Interviewer: The target is a BON domain-containing protein from a Planctomycetales bacterium, possibly just one domain of it: MTTHTDDAQSANLVRQTIDGSQLQAWSRAIDVKCEQGTATLRGTLPSYYYKQLLQTLIRDLPGIKRVDNFVEVRTK

The starting design is this minibinder: SEYLRRVMEDNLKIILEAVKKGNLKELYVATIRFLKYLYPKDPKLADKMAKELEKFKEKIFKLEKKGKLTKEKVKKLSEKLYKEFEKLV

The predicted pose of the binder on its target:
Amino acid sequence: MTTHTDDAQSANLVRQTIDGSQLQAWSRAIDVKCEQGTATLRGTLPSYYYKQLLQTLIRDLPGIKRVDNFVEVRTK
Amino acid sequence: SEYLRRVMEDNLKIILEAVKKGNLKELYVATIRFLKYLYPKDPKLADKMAKELEKFKEKIFKLEKKGKLTKEKVKKLSEKLYKEFEKLV
Repeated sequence: MTTHTDDAQSANLVRQTIDGSQLQAWSRAIDVKCEQGTATLRGTLPSYYYKQLLQTLIRDLPGIKRVDNFVEVRTK
Repeated sequence: SEYLRRVMEDNLKIILEAVKKGNLKELYVATIRFLKYLYPKDPKLADKMAKELEKFKEKIFKLEKKGKLTKEKVKKLSEKLYKEFEKLV
């Protein structure tokens, strides 16, 4: 609460979490921006399942209070 | 198979309990757990359910942004989501 956790540290944690998950293959397709506890996600994923998985992985990370998931789903 | 049917029913029951409580976090946890189980077995069904979850979250987000989200609306929207899951399964 009183720590000065910055947005860059939150974004790094989010990226590390993506890279260590089932979403690793899509990491480059996901843009992450963190600002005052809000993670904003953009880009493209191949399924709604992966989009929901992404949000769930990030929602409970330390320093994340809110997830704004604007990732687009592109099914082939 | 009878085993798959039982697992599906058990997961829907857990989701329904979260709906009855109006507890969004419990609802999301139960739903994603079910989707994780289902995705390797029936990815098309899992994706249809994930799409319904996204529509639900969009409705929740819009109400929250307007300052109009209430426990009553959460419960009502959650019940509609459950009905969509029930239709798909």

How does it sit?

Designer: The structures come from a model and the binding effects from evaluating those modelled interfaces, so nothing here is measured. The binder's second and third helices lie against a target helix that carries Tyr48, Tyr49, Tyr50, Lys51, Gln52, Leu53 and Thr56. Just before that helix is a loop holding the target's Ser47.

Interviewer: What happens with Ala50Val and Leu53Thr? In the binder's third helix, Ala50 rests against the target's Tyr48 and Tyr49, and Leu53 against its Gln52.

Designer: A large predicted loss, with no reliable placement on the target. Both new side chains branch close to the backbone, which helices tolerate poorly, and valine may crowd the tyrosines. Either mutation could be responsible.

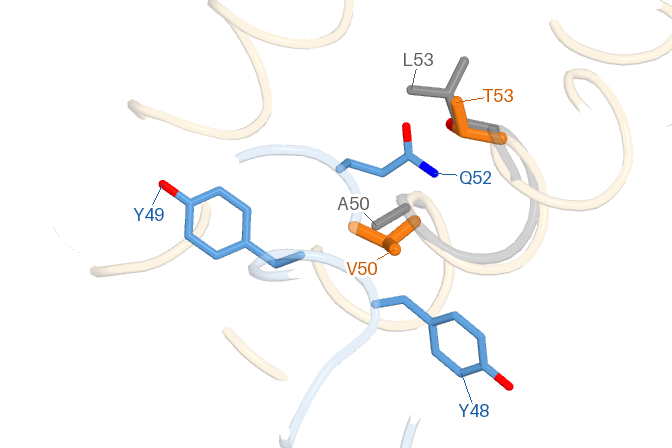
Ala50Val and Leu53Thr laid onto the earlier pose near Tyr48, Tyr49 and Gln52, with old side chains gray, new ones orange and target residues blue. Here and below, any dashes link polar atoms that lie close in one sampled model; the discussion ignores those that don't recur across predictions.

Interviewer: And Ile32Met with Lys57Asn? Ile32, in the second helix, touches the target's Gln52 and Thr56. Lys57, in the third, lies against Gln52 and hydrogen-bonds to it.

Designer: The pair is predicted to improve binding and becomes the incumbent, the best design so far. Met32 keeps both contacts and also reaches the target's Leu53, while Asn57 retains the hydrogen bond without the packing. Flexible methionine may fit this surface better, though the credit can't be divided.

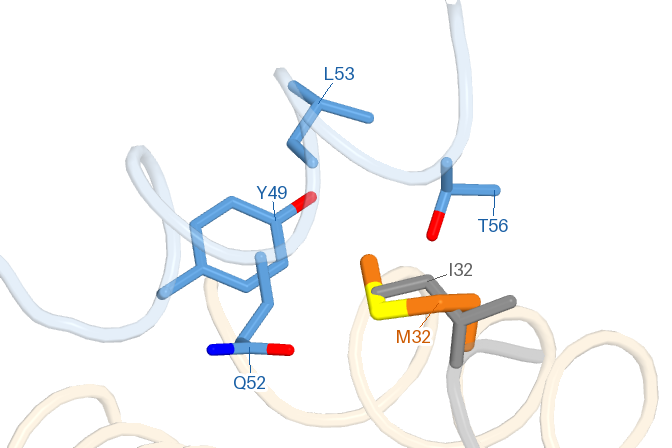
Ile32Met beside the target's Tyr49, Gln52, Leu53 and Thr56.

Interviewer: What about Leu35Gln and Glu64Asp? Leu35, in the second helix, leans on the target's Tyr49. Glu64, in the third, forms a salt bridge with Arg66 on a target strand.

Designer: They are predicted to impair binding severely, and the model finds no convincing arrangement. Glutamine puts a polar amide where leucine offered the ring a hydrophobic partner, which seems costly, but the shorter acid could also contribute.

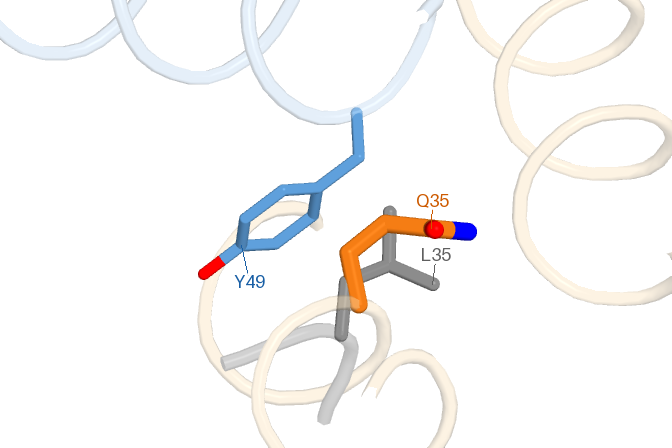
Leu35Gln beside the target's Tyr49.

Interviewer: Suppose Ala50Val comes with Leu53Gln, replacing the alanine by the target's Tyr48 and Tyr49 and the leucine by its Gln52.

Designer: Another large predicted loss, with the placement uncertain. Glutamine suits helices better than threonine does, so suspicion falls on the shared valine. Still, both designs also remove the binder's Leu53.

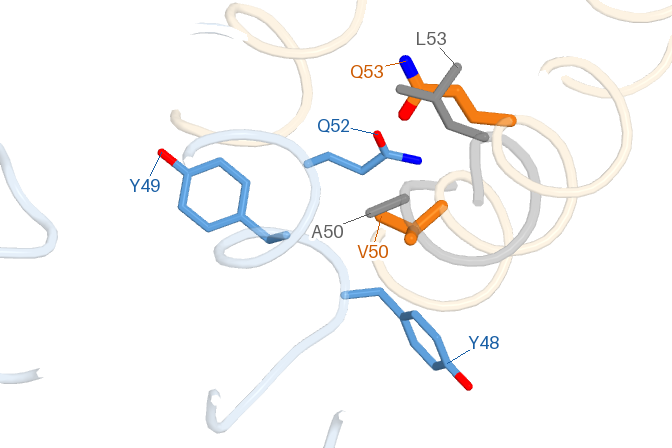
Ala50Val and Leu53Gln near the target's Tyr48, Tyr49 and Gln52.

Interviewer: How does Asn57Asp do alone? Asn57 hydrogen-bonds to the target's Gln52.

Designer: Predicted binding is essentially unchanged, so the incumbent keeps Asn57. Aspartate hydrogen-bonds to both Gln52 and Gln55 of the target, but the binder's Lys65 now sits near the target's Arg66. Repulsion between those positive charges may offset the added bond.

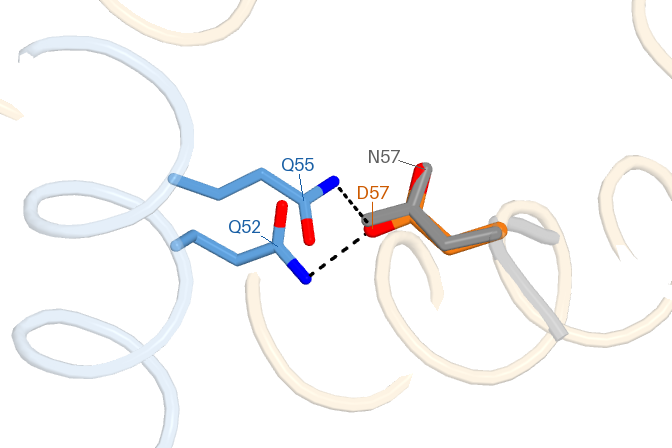
Asn57Asp with the target's Gln52 and Gln55.

Interviewer: Take Asp47Ser and Phe61Met, both in the third helix. Asp47 touches the target's Ser47 and Tyr48 and hydrogen-bonds to the backbone of Tyr48 and Tyr49. Phe61 lies against its Arg66, Asp68 and Phe70.

Designer: The predicted loss is large. Both replacements only graze the target, the binder's Lys36 leaves Tyr49, and Asn57 loses its hydrogen bond to Gln52. Aspartate suits the exposed backbone amides at the start of a helix, so an anchor may be gone, although losing the aromatic ring could matter too.

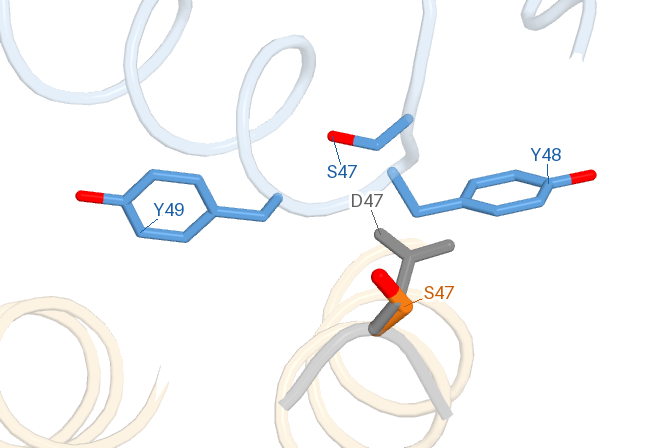
Asp47Ser by the target's Ser47, Tyr48 and Tyr49.

Interviewer: What does Tyr39Arg do? Tyr39, in the second helix, meets the target's Tyr49 and Tyr50.

Designer: By itself it is predicted to impair binding badly, leaving no trustworthy model of the complex. I infer that this aromatic patch prefers a ring to a long, charged side chain.

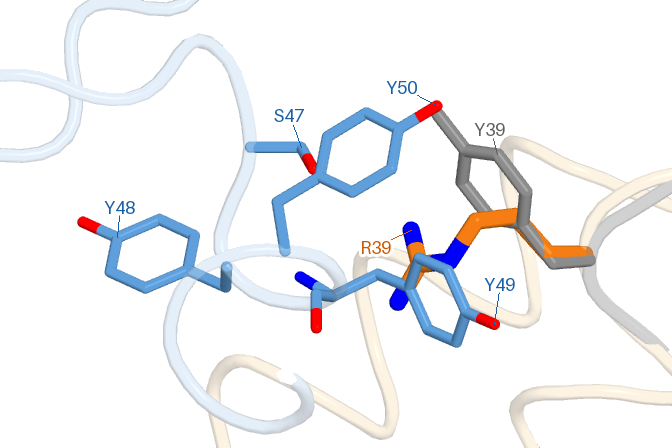
Tyr39Arg laid onto the earlier pose near the target's Ser47, Tyr48, Tyr49 and Tyr50.

Interviewer: And Tyr28Phe with Tyr39His? Tyr28, also in the second helix, touches the target's Arg59, and Tyr39 still meets Tyr49 and Tyr50.

Designer: A predicted gain, making this the incumbent. Phe28 spreads across the target's Gln55, Thr56 and Arg59, while His39 keeps only Tyr49. Met32 gives up the target's Leu53 and Thr56, and Lys36 leaves Tyr49. Dropping the hydroxyl may let the ring at 28 settle closer, but neither mutation is tested alone.

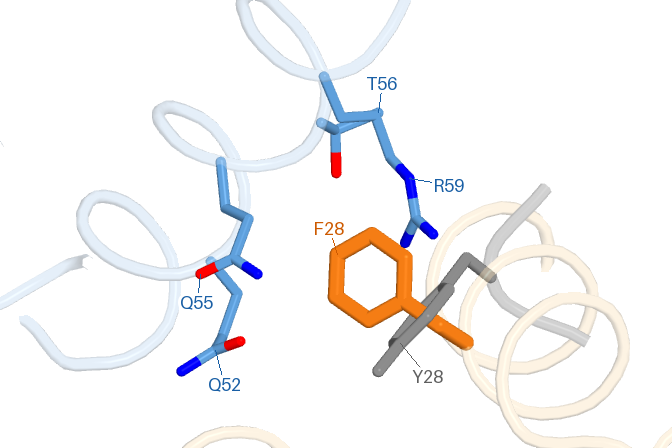
Tyr28Phe among the target's Gln52, Gln55, Thr56 and Arg59.

Interviewer: How about Glu54Asp? Glu54, in the third helix, rests against the target's Tyr48 and Lys51, forms a salt bridge with that lysine and hydrogen-bonds to Gln52.

Designer: It is predicted to improve binding, so Asp54 enters the incumbent. The packing and salt bridge remain, while the hydrogen bond disappears. The contacts don't explain the gain; perhaps a shorter acid gives up less freedom in making the same bridge.

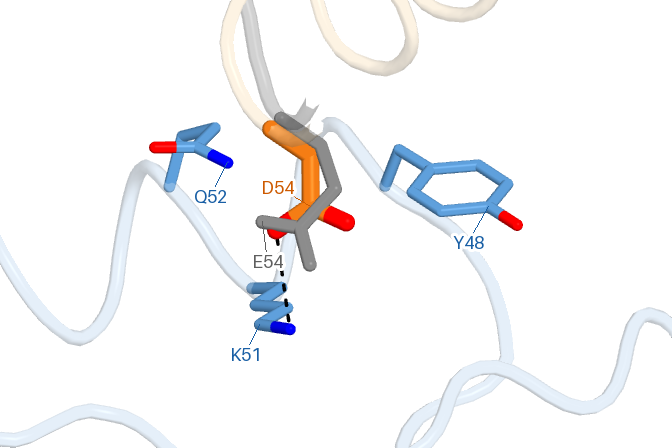
Glu54Asp with the target's Tyr48, Lys51 and Gln52.

Interviewer: Consider Lys25Arg and Asp47Lys. Lys25, in the second helix, lies against the target's Arg59. Asp47 touches Ser47 and Tyr48 and bonds to the backbone of Tyr48 and Tyr49.

Designer: Predicted binding falls sharply, and no dependable pose emerges. Lysine's side chain cannot accept those backbone hydrogen bonds, and its charge is unfavorable at the start of a helix. That fits the earlier serine result, though Arg25 may share the blame.

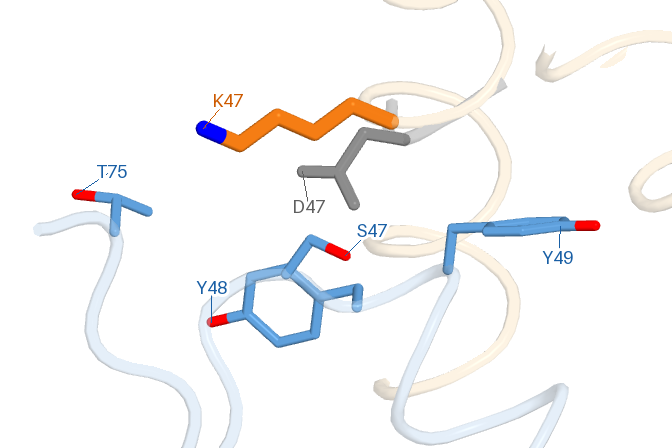
Asp47Lys laid onto the earlier pose near the target's Ser47, Tyr48, Tyr49 and Thr75.

Interviewer: What of Phe61Asn with Glu64Asp? In the incumbent, Phe61 touches the target's Phe70, in a loop, and Glu64 pairs with its Arg66.

Designer: That gives a predicted loss. Asn61 only brushes the target's Arg66 and Val67, while Asp64 preserves the salt bridge. New bonds from the binder's Asp54 to Gln52 and from its Lys65 to Asp68 don't compensate. The missing aromatic contact is the likelier cause.

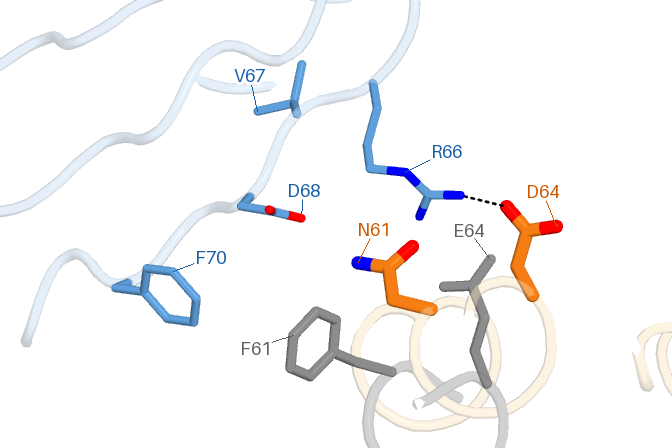
Phe61Asn and Glu64Asp near the target's Arg66, Val67, Asp68 and Phe70.

Interviewer: And Leu53Lys alone, where the binder's leucine rests on the target's Gln52?

Designer: It is predicted to impair binding. Lysine keeps that contact and adds a hydrogen bond, and Met32 picks up the target's Tyr49, Leu53 and Thr56. However, Phe28 loses Gln55 and Thr56, and Phe61 loses Phe70. Leucine may help seat the helices so that both rings reach the target.

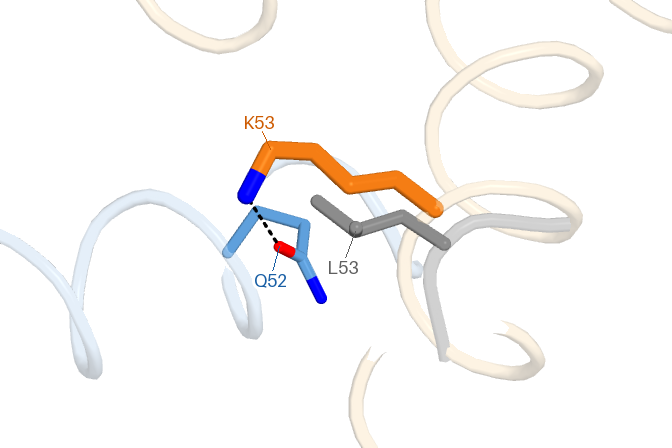
Leu53Lys beside the target's Gln52.

Interviewer: How do Ala50Ile and Phe61Met fare? Ala50 sits against the target's Tyr48 and Tyr49, and Phe61 against its Phe70.

Designer: They bring a large predicted loss and no credible docking. Every design that enlarges Ala50 has done this, suggesting a tight space. Each carries another mutation, though, and Phe61Met also appears in an earlier large loss.

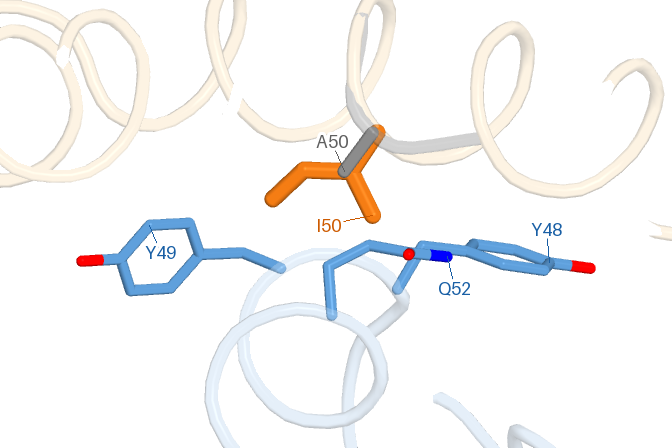
Ala50Ile laid onto the earlier pose near the target's Tyr48, Tyr49 and Gln52.

Interviewer: What about Lys51Arg and Phe61Trp? The binder's own Lys51, in the third helix, lies along the target's Tyr48, and Phe61 meets Phe70.

Designer: The prediction is about level, and the incumbent stays. Arg51 still touches Tyr48 and Trp61 still touches Phe70. Both mutations preserve the kind of side chain, which probably preserves its role.

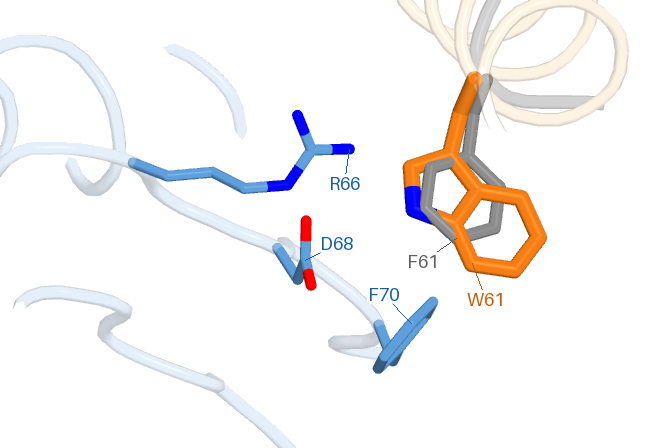
Phe61Trp near the target's Arg66, Asp68 and Phe70.

Interviewer: Take Phe28Leu and Leu35Pro. Phe28 covers the target's Gln55, Thr56 and Arg59, and Leu35 leans on its Tyr49.

Designer: These are predicted to impair binding heavily. Leu28 scarcely reaches Arg59. Pro35 still touches Tyr49, Met32 gains that contact, and Asp54 hydrogen-bonds to Gln52. Losing the broad ring and putting proline inside a helix could each outweigh those additions.

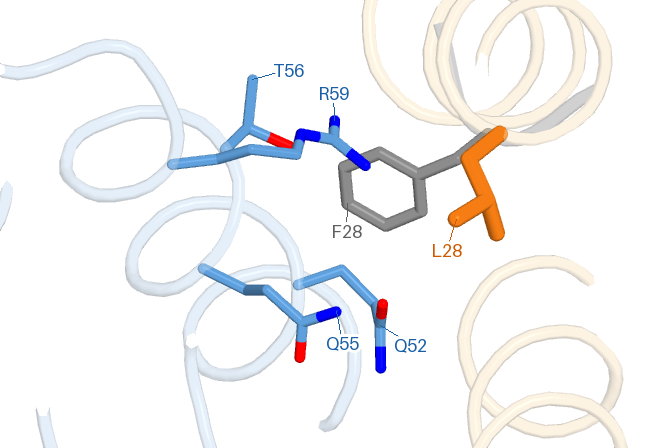
Phe28Leu among the target's Gln52, Gln55, Thr56 and Arg59.

Interviewer: And Met32Ile with His39Tyr, restoring two starting residues? Met32 touches the target's Gln52, and His39 its Tyr49.

Designer: A predicted loss. Ile32 touches Thr56 instead of Gln52, while Tyr39 keeps Tyr49. At least one of Met32 and His39 therefore seems to help in this setting, perhaps methionine through its reach to Gln52.

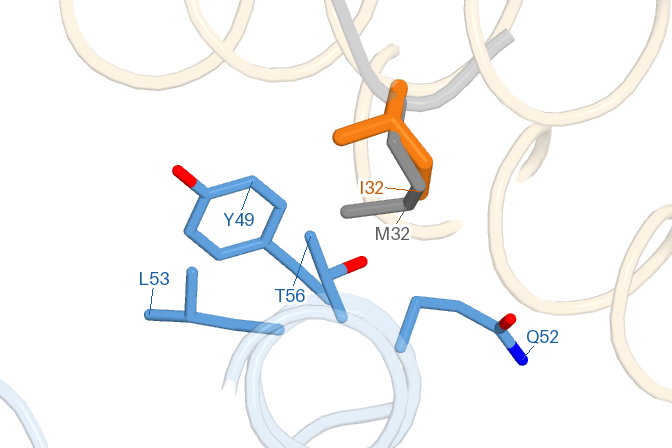
Met32Ile beside the target's Tyr49, Gln52, Leu53 and Thr56.

Interviewer: Which design comes out best overall?

Designer: The one carrying Tyr28Phe, Ile32Met, Tyr39His, Glu54Asp and Lys57Asn. It shows a large predicted gain over the start, with a confidently modelled interface. Its sequence is: SEYLRRVMEDNLKIILEAVKKGNLKELFVATMRFLKYLHPKDPKLADKMAKELDKFNEKIFKLEKKGKLTKEKVKKLSEKLYKEFEKLV

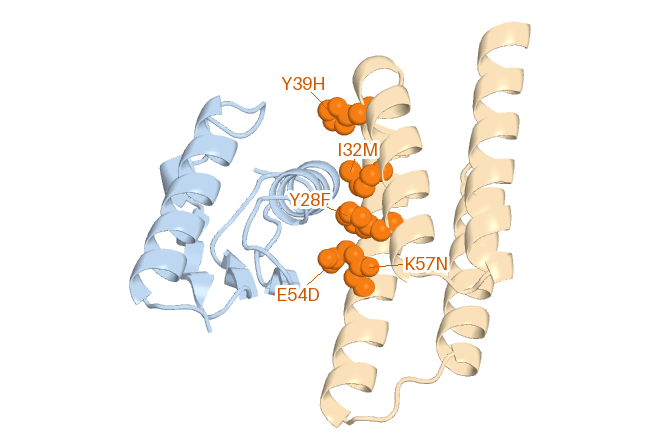
The whole final complex, with the target pale blue, the binder pale orange and the side chains that differ from the start as orange spheres.

Interviewer: What does this target want from a binder?

Designer: Around the target's Tyr48 and Tyr49, the predictions favor Asp47 bonding to the backbone, a small Ala50, a hydrophobic Leu35, a ring such as histidine at 39, and lysine or arginine at binder position 51. Around its Gln52, they favor Met32, the binder's Leu53, and asparagine or aspartate at 57. Aromatic rings suit the flanks: Phe28 over Gln55, Thr56 and Arg59, and phenylalanine or tryptophan at 61 against Phe70. Acids suit the target's positive charges, with aspartate preferred at 54 for Lys51 and Glu64 meeting Arg66.

The predictions discourage arginine at 39 and lysine at 53. Less certainly, since those mutations come in pairs, they discourage enlarging Ala50, replacing Asp47, putting glutamine or proline at 35, and removing the rings at 28 or 61. An extra hydrogen bond alone is no guarantee of better predicted binding.